User: Here are a Rieske (2Fe-2S) protein from a Planctomycetota bacterium and a nanobody designed against it.

Target: MSSELQPDTESGTRWTPLVPLADLPTDGEGRTVELNGFRLAVFHLDGEVRVVDDECPHAGASLGAGICVSGEVTCPWHGWHFRLSDGENTDGLPERVAVYAARVSAEGIVEAVLG

Starting nanobody: QVQLVESGGGLVQAGGTLKLSCAASGSVSSLNIMAWYRQAPGKQRELVASIDITGRTLYADSVKGRFTISKDNAENTLYLRMNSLKPEDTAVYYCKAIRVLEGEPYYYWGQGTQVTVSS

In silico complex, binder last:
Amino acid sequence: MSSELQPDTESGTRWTPLVPLADLPTDGEGRTVELNGFRLAVFHLDGEVRVVDDECPHAGASLGAGICVSGEVTCPWHGWHFRLSDGENTDGLPERVAVYAARVSAEGIVEAVLG
Amino acid sequence: QVQLVESGGGLVQAGGTLKLSCAASGSVSSLNIMAWYRQAPGKQRELVASIDITGRTLYADSVKGRFTISKDNAENTLYLRMNSLKPEDTAVYYCKAIRVLEGEPYYYWGQGTQVTVSS
């Protein structure tokens, strides 16, 4: 069961802090964050933060170790591509990555809804 | 161990063309992603274009239609052909490579080449 795209402030909404915004590259590189059994790739590009599963569904390489341009991340191992806004593969393949709602707190921390 | 050396920068008038090269040497048998970045004075570095091991290319919106990234695998050389240059393209251009060995990424950067576009 997934939430709507817009934040739902009713039950089940928990904002988990991940990483300070100031620690994120802004040039298309990402950051991998491991927390509470999740391995996440976090990106800050064009004024937006995006949080997706770090594990590429092809062979398990780190998406956070890849590069992002124009909202697409390239997996560094075999070159699979995913749109960060919705997790869709842009090579025409059916595999997708999970995308997590993300925000920046008043304290400058990137947070995501993981549950 | 991978070494990257950029060349081909210079001074050009707006509307002009330049072709940058990035020669890769050392342990270059498998470079999974190569990319061009640039950094203008007073600005943060930005990704310009990338090419991956499948040959797929991606471009920053600011250069789409004007720049073409390509790679010569026999010479292990990355290129950036820049057409219709604008003063806003003035920057130091850097080559980056990502090599993945058994799932582990390694990152390499060149020292950069200056491109100056006069109006």
């Amino acid at each position: 069961m997934s939430s709507e795209l817009q934040p739902d402030t009713e039950s089940g909404t928990r904002w988990t802090p991940l990483v300070p915004l100031a620690d994120l590259p802004t040039d298309g590189e990402g950051r991998t964050v491991e927390l509470n059994g999740f391995r996440l790739a976090v990106f800050h590009l064009d004024g937006e933060v995006r949080v997706v599963d770090d594990e590429c569904p092809h062979a398990g390489a780190s998406l956070g170790a890849g590069i992002c341009v124009s909202g697409e991340v390239t997996c560094p191992w075999h070159g699979w591509h995913f749109r960060l806004s919705d997790g869709e593969n842009t090579d025409g393949l059916p595999e997708r990555v999970a995308v997590y709602a993300a925000r920046v707190s008043a304290e400058g921390i990137v947070e995501a809804v993981l549950g | 161990q991978v070494q990257l050396v950029e060349s081909g920068g210079g001074l050009v008038q707006a509307g002009g063309t330049l072709k940058l090269s990035c020669a890769a040497s050392g342990s270059v048998s498998s470079l999974n992603i190569m990319a061009w970045y640039r950094q203008a004075p007073g600005k943060q570095r930005e990704l310009v274009a990338s090419i991956d091991i499948t040959g797929r290319t991606l471009y920053a919106d600011s250069v789409k239609g004007r720049f073409t990234i390509s790679k010569d695998n026999a010479e292990n050389t990355l290129y950036l052909r820049m057409n219709s240059l604008k003063p806003e393209d003035t920057a130091v251009y850097y080559c980056k490579a990502i090599r993945v060995l058994e799932g582990e990424p390694y990152y390499y950067w060149g020292q950069g080449t200056q491109v100056t576009v006069s109006s």

How does the design sit?

Expert: Every structure and binding outcome here is predicted, not measured. Numbering runs sequentially along each chain, without an antibody scheme.

In CDR1, Asn32 hydrogen-bonds to the backbone of target Trp77, and Ile33 rests against target Ile67, Thr74 and Pro76. In CDR2, Asp52 hydrogen-bonds to target His81, Arg56 forms salt bridges with target Glu72 and Asp91, and Leu58 covers target Val69. In CDR3, Lys96 pairs with target Glu29, Val100 meets target Pro76 and Trp77, and Pro105 and Tyr107 reach target Ala65. Framework Arg45 pairs with target Asp27.

Each trial alters the reference, the best design so far.

User: True or false: proline 105 to valine, in CDR3, weakens predicted binding.

Expert: False, it is predicted to become much stronger. Val105 keeps the contact with target Ala65 and adds target Pro76, so a compact, branched side chain may suit this nonpolar patch. Binder Asn32 gains a hydrogen bond to the target's Pro76 backbone, Thr54 takes over from Asp52 against target Gly79, and Tyr59 loses its backbone bond to target Ser70. This becomes the reference.

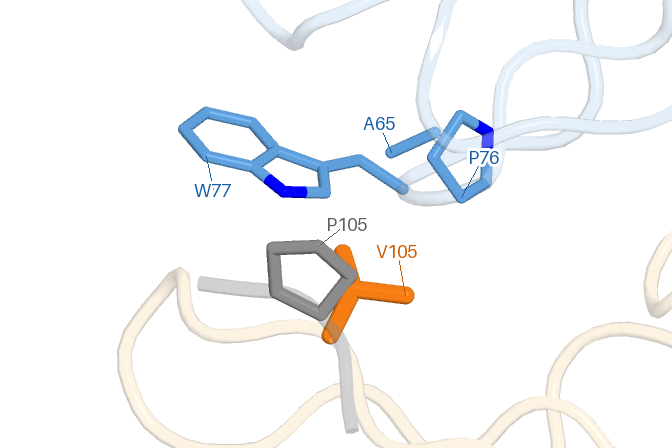
Proline 105 to valine beside target Ala65, Pro76 and Trp77, with the old side chain gray, the new orange and target residues blue. In every panel, a dashed line is a polar contact in that particular model; the description keeps to bonds found in a majority of the models.

User: What is the expected outcome of asparagine 32 to glutamine with arginine 56 to lysine?

Expert: Probably diminished binding. Binder Gln32 touches target Pro76 but loses asparagine's hydrogen bonds to the target backbone. Lys56 keeps the salt bridges but drops the hydrogen bonds to target His81 and the Thr90 backbone. Both preserve the general chemistry while changing its geometry, and either could be responsible.

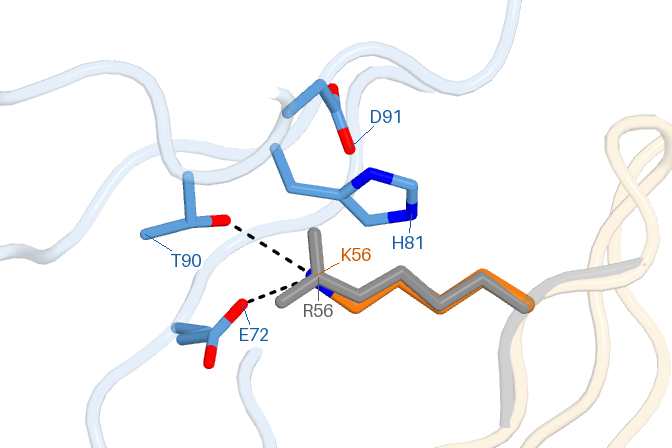
Arginine 56 to lysine among target Glu72, His81, Thr90 and Asp91.

User: Is aspartate 52 to leucine, in CDR2, worth pursuing?

Expert: No, it is predicted to bind far worse, with no reliable placement on the target. Asp52 lies against target Thr74 and hydrogen-bonds to target His81. Leucine's side chain cannot form that bond, which plausibly explains the loss.

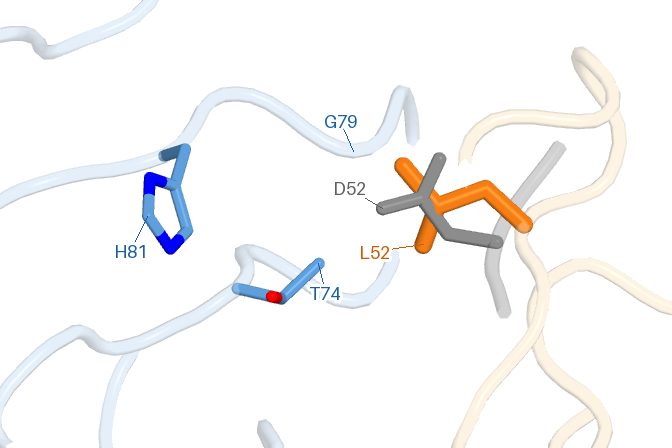
Aspartate 52 to leucine near target Thr74, Gly79 and His81.

User: Categorise lysine 96 to alanine with valine 100 to tyrosine, both in CDR3.

Expert: Strongly affinity-reducing in the prediction, which finds no convincing binding arrangement. Alanine cannot keep the salt bridge to target Glu29, and tyrosine may be too bulky where valine meets target Pro76 and Trp77. Their effects cannot be separated.

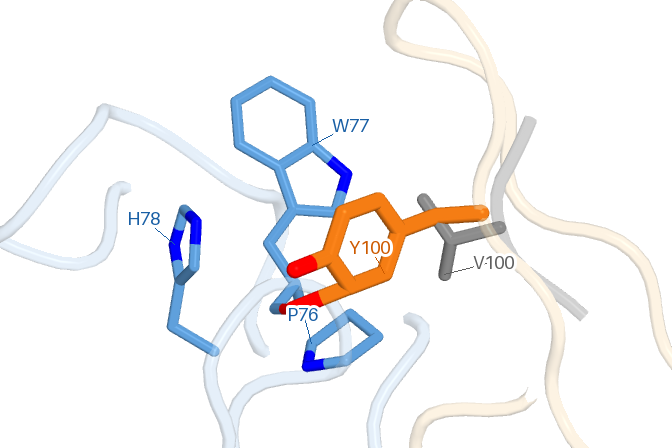
Valine 100 to tyrosine near target Pro76, Trp77 and His78.

User: Characterise the outcome of aspartate 52 to asparagine with tyrosine 107 to leucine.

Expert: Impaired binding is predicted. Binder Asn52 leaves target Thr74 and His81 and bonds to the target's Gly79 backbone instead. Leu107 loses tyrosine's hydrogen bond to the backbone of target Ala65, and CDR2 neighbours Ile53 and Thr54 lose their contacts. Even a similarly sized amide seems not to reproduce aspartate's role, though either replacement may contribute.

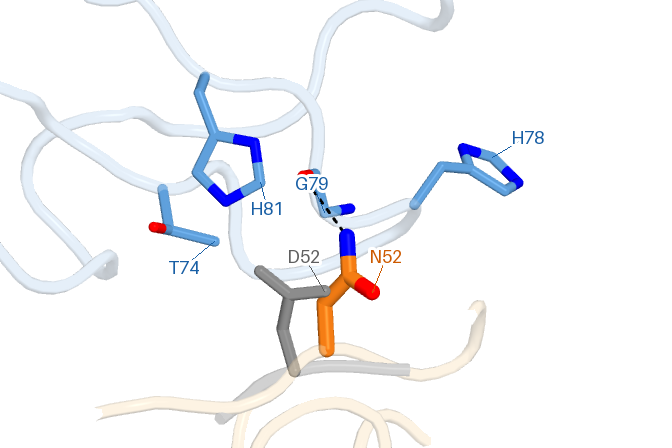
Aspartate 52 to asparagine near target Thr74, His78, Gly79 and His81.

User: Does leucine 58 to tyrosine with tyrosine 107 to leucine gain or lose affinity against the reference?

Expert: It loses a great deal of predicted affinity, and its position on the target becomes uncertain. Binder Leu58 fits against target Val69 and Glu72, where an aromatic ring might crowd the interface. Leu107 also lacks tyrosine's hydrogen-bonding hydroxyl, so the cause is unresolved.

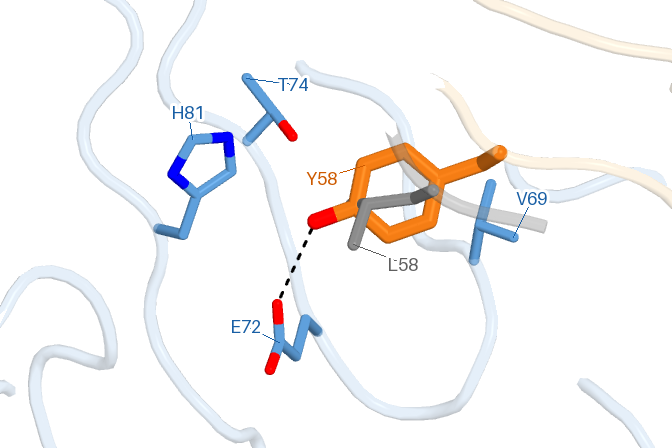
Leucine 58 to tyrosine near target Val69, Glu72, Thr74 and His81.

User: True or false: arginine 56 to tyrosine with leucine 58 to isoleucine weakens predicted binding.

Expert: True, it is predicted to become far weaker, with no dependable docked structure. Tyrosine has no positive charge for target Glu72 and Asp91, while isoleucine changes the shape presented to target Val69 and Glu72. Either CDR2 replacement could do the damage.

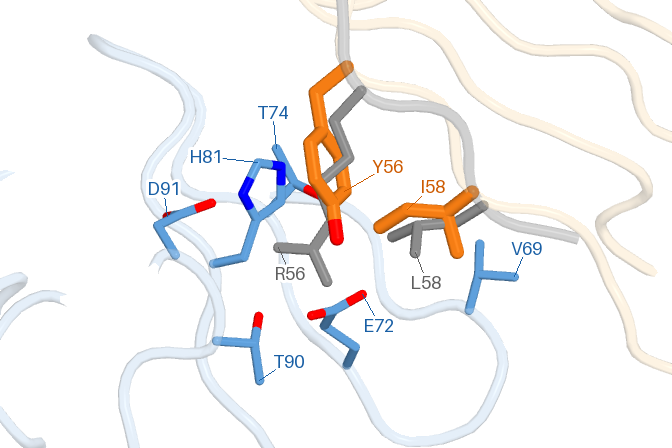
Arginine 56 to tyrosine and leucine 58 to isoleucine near target Val69, Glu72, His81 and Asp91.

User: What is the expected outcome of threonine 54 to serine, in CDR2?

Expert: Probably diminished binding. Thr54 touches target Gly79, whereas serine makes no lasting contact, and binder Asp52 shifts from target Thr74 to Gly79. Threonine's extra methyl group may fill the space beside a glycine, which has no side chain to offer.

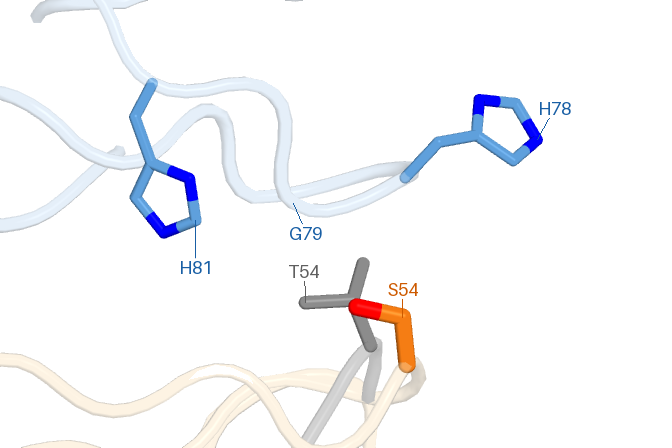
Threonine 54 to serine near target His78, Gly79 and His81.

User: Is arginine 56 to asparagine worth pursuing?

Expert: No, it is predicted to bind far worse. Binder Asn56 still touches target His81, but the salt bridges to target Glu72 and Asp91 disappear, along with the hydrogen bonds to His81 and Thr90. Made alone, this replacement suggests that the acidic site needs arginine's reach and charge.

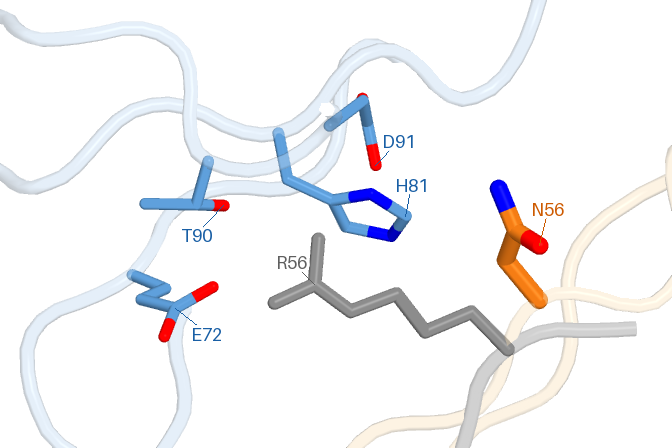
Arginine 56 to asparagine among target Glu72, His81, Thr90 and Asp91.

User: Categorise tyrosine 59 to arginine, in CDR2, with valine 105 to methionine.

Expert: Strongly affinity-reducing, by prediction. Binder Arg59, like the tyrosine, only grazes target Val69 and Ser70. Met105 keeps target Ala65 and Pro76 and adds Trp77, while binder Asp52 leaves target Thr74 and Thr54 leaves target Gly79. An added contact need not help, and these shifts do not clearly explain so large a drop.

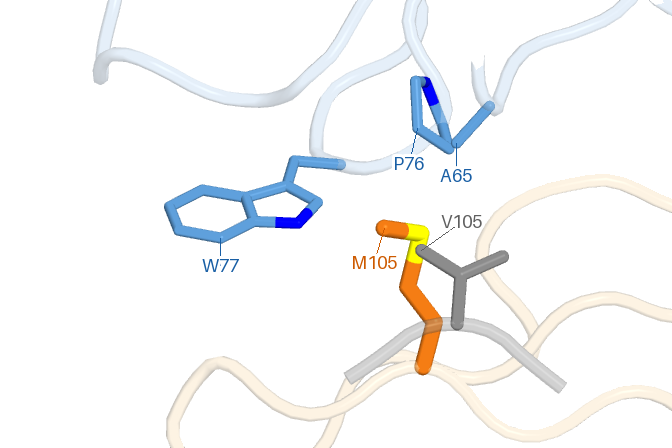
Valine 105 to methionine beside target Ala65, Pro76 and Trp77.

User: Characterise the outcome of asparagine 32 to leucine with lysine 96 to tyrosine.

Expert: Severely impaired binding is predicted, and no trustworthy complex emerges. Leucine cannot make asparagine's hydrogen bonds to the backbone of target Pro76 and Trp77, and tyrosine cannot form a salt bridge with target Glu29. Either loss might suffice.

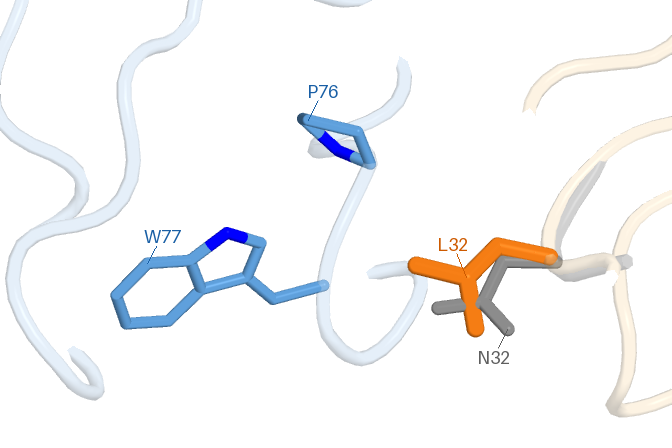
Asparagine 32 to leucine near target Pro76 and Trp77, with the variant laid onto the reference's pose.

User: Does serine 29 to phenylalanine with serine 30 to asparagine, in CDR1, gain or lose affinity?

Expert: It loses predicted affinity. Neither binder position holds a contact with the target, before or after. Binder Asp52 and Thr54 slip from target Thr74 and Gly79 respectively, so the effect may be indirect, perhaps through loop shape.

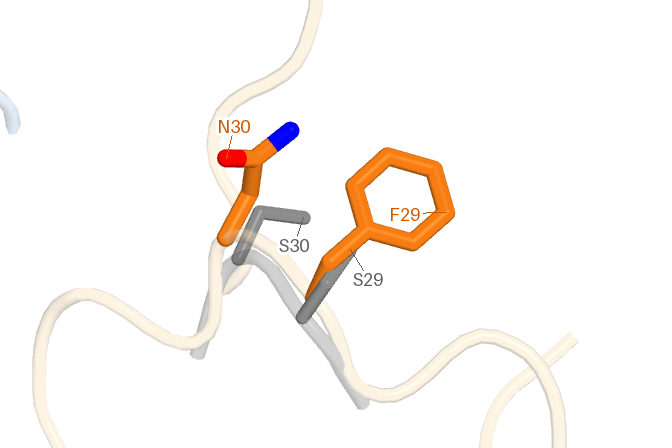
Serine 29 to phenylalanine and serine 30 to asparagine, with no target residue close enough to draw.

User: True or false: serine 50 to glycine, in CDR2, weakens predicted binding.

Expert: True, it is predicted to become far weaker. Ser50 only brushes target Ile67 and Val69, and glycine just Ile67. However, binder Asp52 loses target Thr74, Thr54 loses target Gly79, and Arg56 loses its bond to the target's Thr90 backbone. Glycine's flexibility may unsettle the loop that positions them.

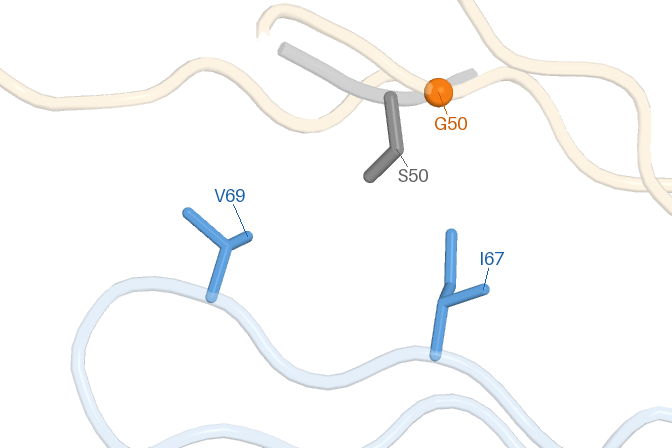
Serine 50 to glycine near target Ile67 and Val69.

User: What is the expected outcome of threonine 54 to alanine with leucine 58 to valine?

Expert: Probably greatly diminished binding. Binder Ala54 loses target Gly79, as serine does, and Val58 keeps target Val69 but no longer reaches Glu72. Both side chains shrink, possibly leaving gaps along CDR2, and framework Tyr37 also loses target Asp27.

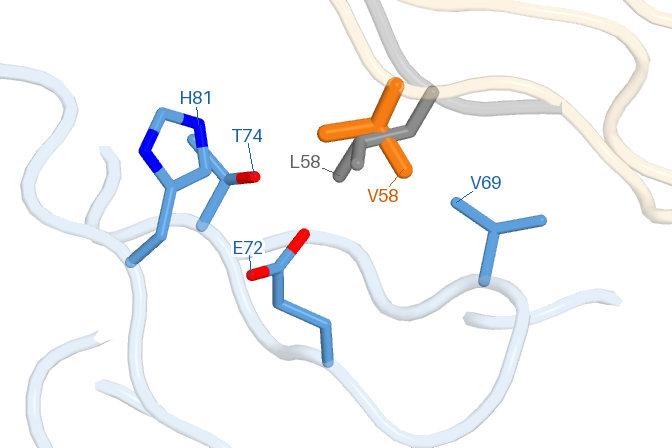
Leucine 58 to valine near target Val69, Glu72, Thr74 and His81.

User: Is serine 30 to asparagine with arginine 99 to glutamine, in CDR3, worth pursuing?

Expert: Yes, it is predicted to bind better. Neither binder position engages the target consistently in either form, and Val105 even loses target Pro76, so the contacts do not explain the gain. Asn30 also appears in the less favorable pairing with Phe29, but neither replacement is tested alone. Both carry forward into the new reference.

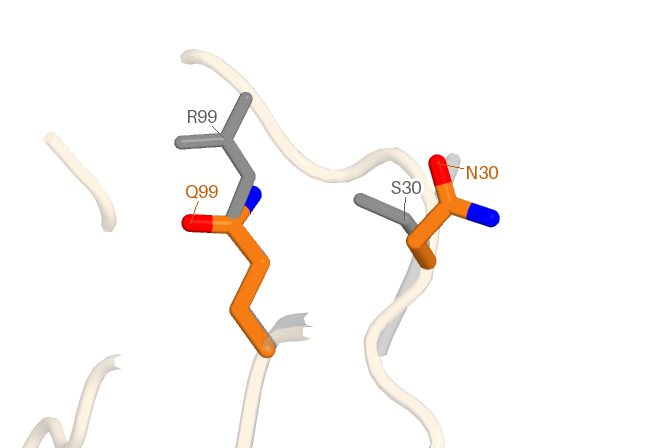
Serine 30 to asparagine and arginine 99 to glutamine, with no target residue near enough to show.

User: Categorise tyrosine 107 to asparagine, in CDR3.

Expert: Roughly affinity-neutral in the prediction. The hydrogen bond to the backbone of target Ala65 disappears, while binder Val105 regains target Pro76. That bond seems dispensable, or is compensated for. The reference keeps Tyr107.

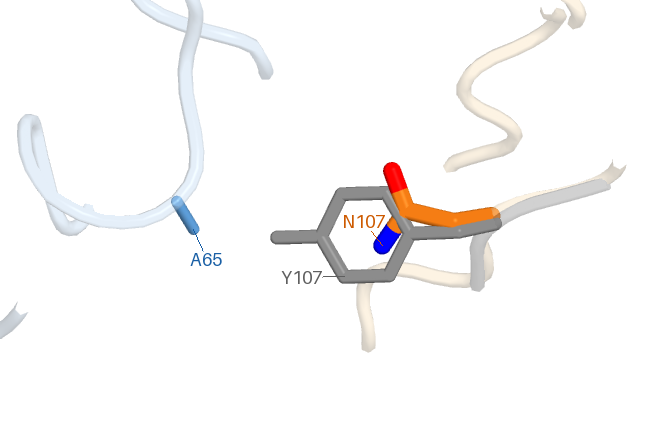
Tyrosine 107 to asparagine near target Ala65.

User: Characterise the outcome of tyrosine 59 to tryptophan with valine 100 to isoleucine.

Expert: Greatly impaired binding is predicted. Binder Trp59 gains a backbone hydrogen bond to target Ser70, while framework Asp61 loses its own bond to that serine. Ile100 keeps target Pro76 and Trp77. Added bulk may matter, but the contacts scarcely account for the drop.

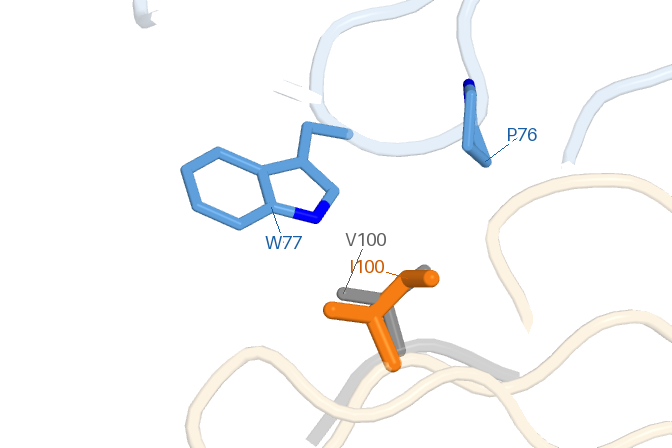
Valine 100 to isoleucine beside target Pro76 and Trp77.

User: Does leucine 58 to isoleucine with tyrosine 107 to asparagine gain or lose affinity?

Expert: It loses much of its predicted affinity. Binder Ile58 keeps target Val69 but loses Glu72, and Asn107 again gives up target Ala65. Since Asn107 alone is about neutral, isoleucine is the likely cause. Branching close to the backbone, as valine also does, seems to fit poorly here.

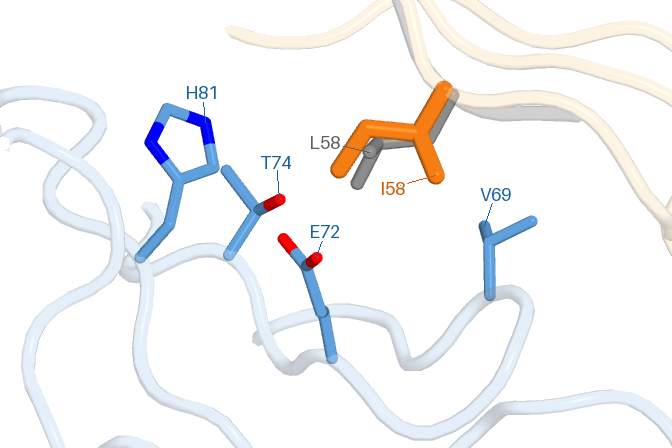
Leucine 58 to isoleucine near target Val69, Glu72, Thr74 and His81.

User: Which design is best overall?

Expert: The one combining proline 105 to valine, serine 30 to asparagine and arginine 99 to glutamine. It is predicted to bind far better than the start, with a confidently modelled interface.

Final nanobody: QVQLVESGGGLVQAGGTLKLSCAASGSVSNLNIMAWYRQAPGKQRELVASIDITGRTLYADSVKGRFTISKDNAENTLYLRMNSLKPEDTAVYYCKAIQVLEGEVYYYWGQGTQVTVSS

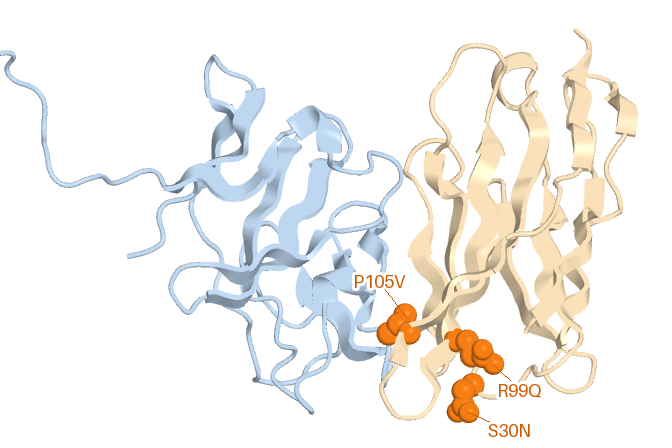
The final complex, with the target pale blue, the binder pale orange and side chains that differ from the start as orange spheres.

User: What does this target want from a binder?

Expert: The predictions favor a precisely fitted CDR2: long, positive Arg56 for target Glu72 and Asp91, Asp52 hydrogen-bonding to target His81, Thr54 against target Gly79, and Leu58 spanning target Val69 and Glu72, apparently supported by Ser50. In CDR3, they favor compact, nonpolar Val105 beside target Ala65, while position 107 tolerates asparagine.

On evidence from paired replacements only, they also favor binder Asn32 for the target backbone at Pro76 and Trp77, Lys96 for target Glu29, a small hydrophobic Val100, and Asn30 with Gln99 away from direct contact.

They disfavor removing the charge at binder positions 52 or 56, trimming 50 or 54, and reshaping 58. Bulkier residues at 59, 100 and 105 also fare poorly, though only in combinations.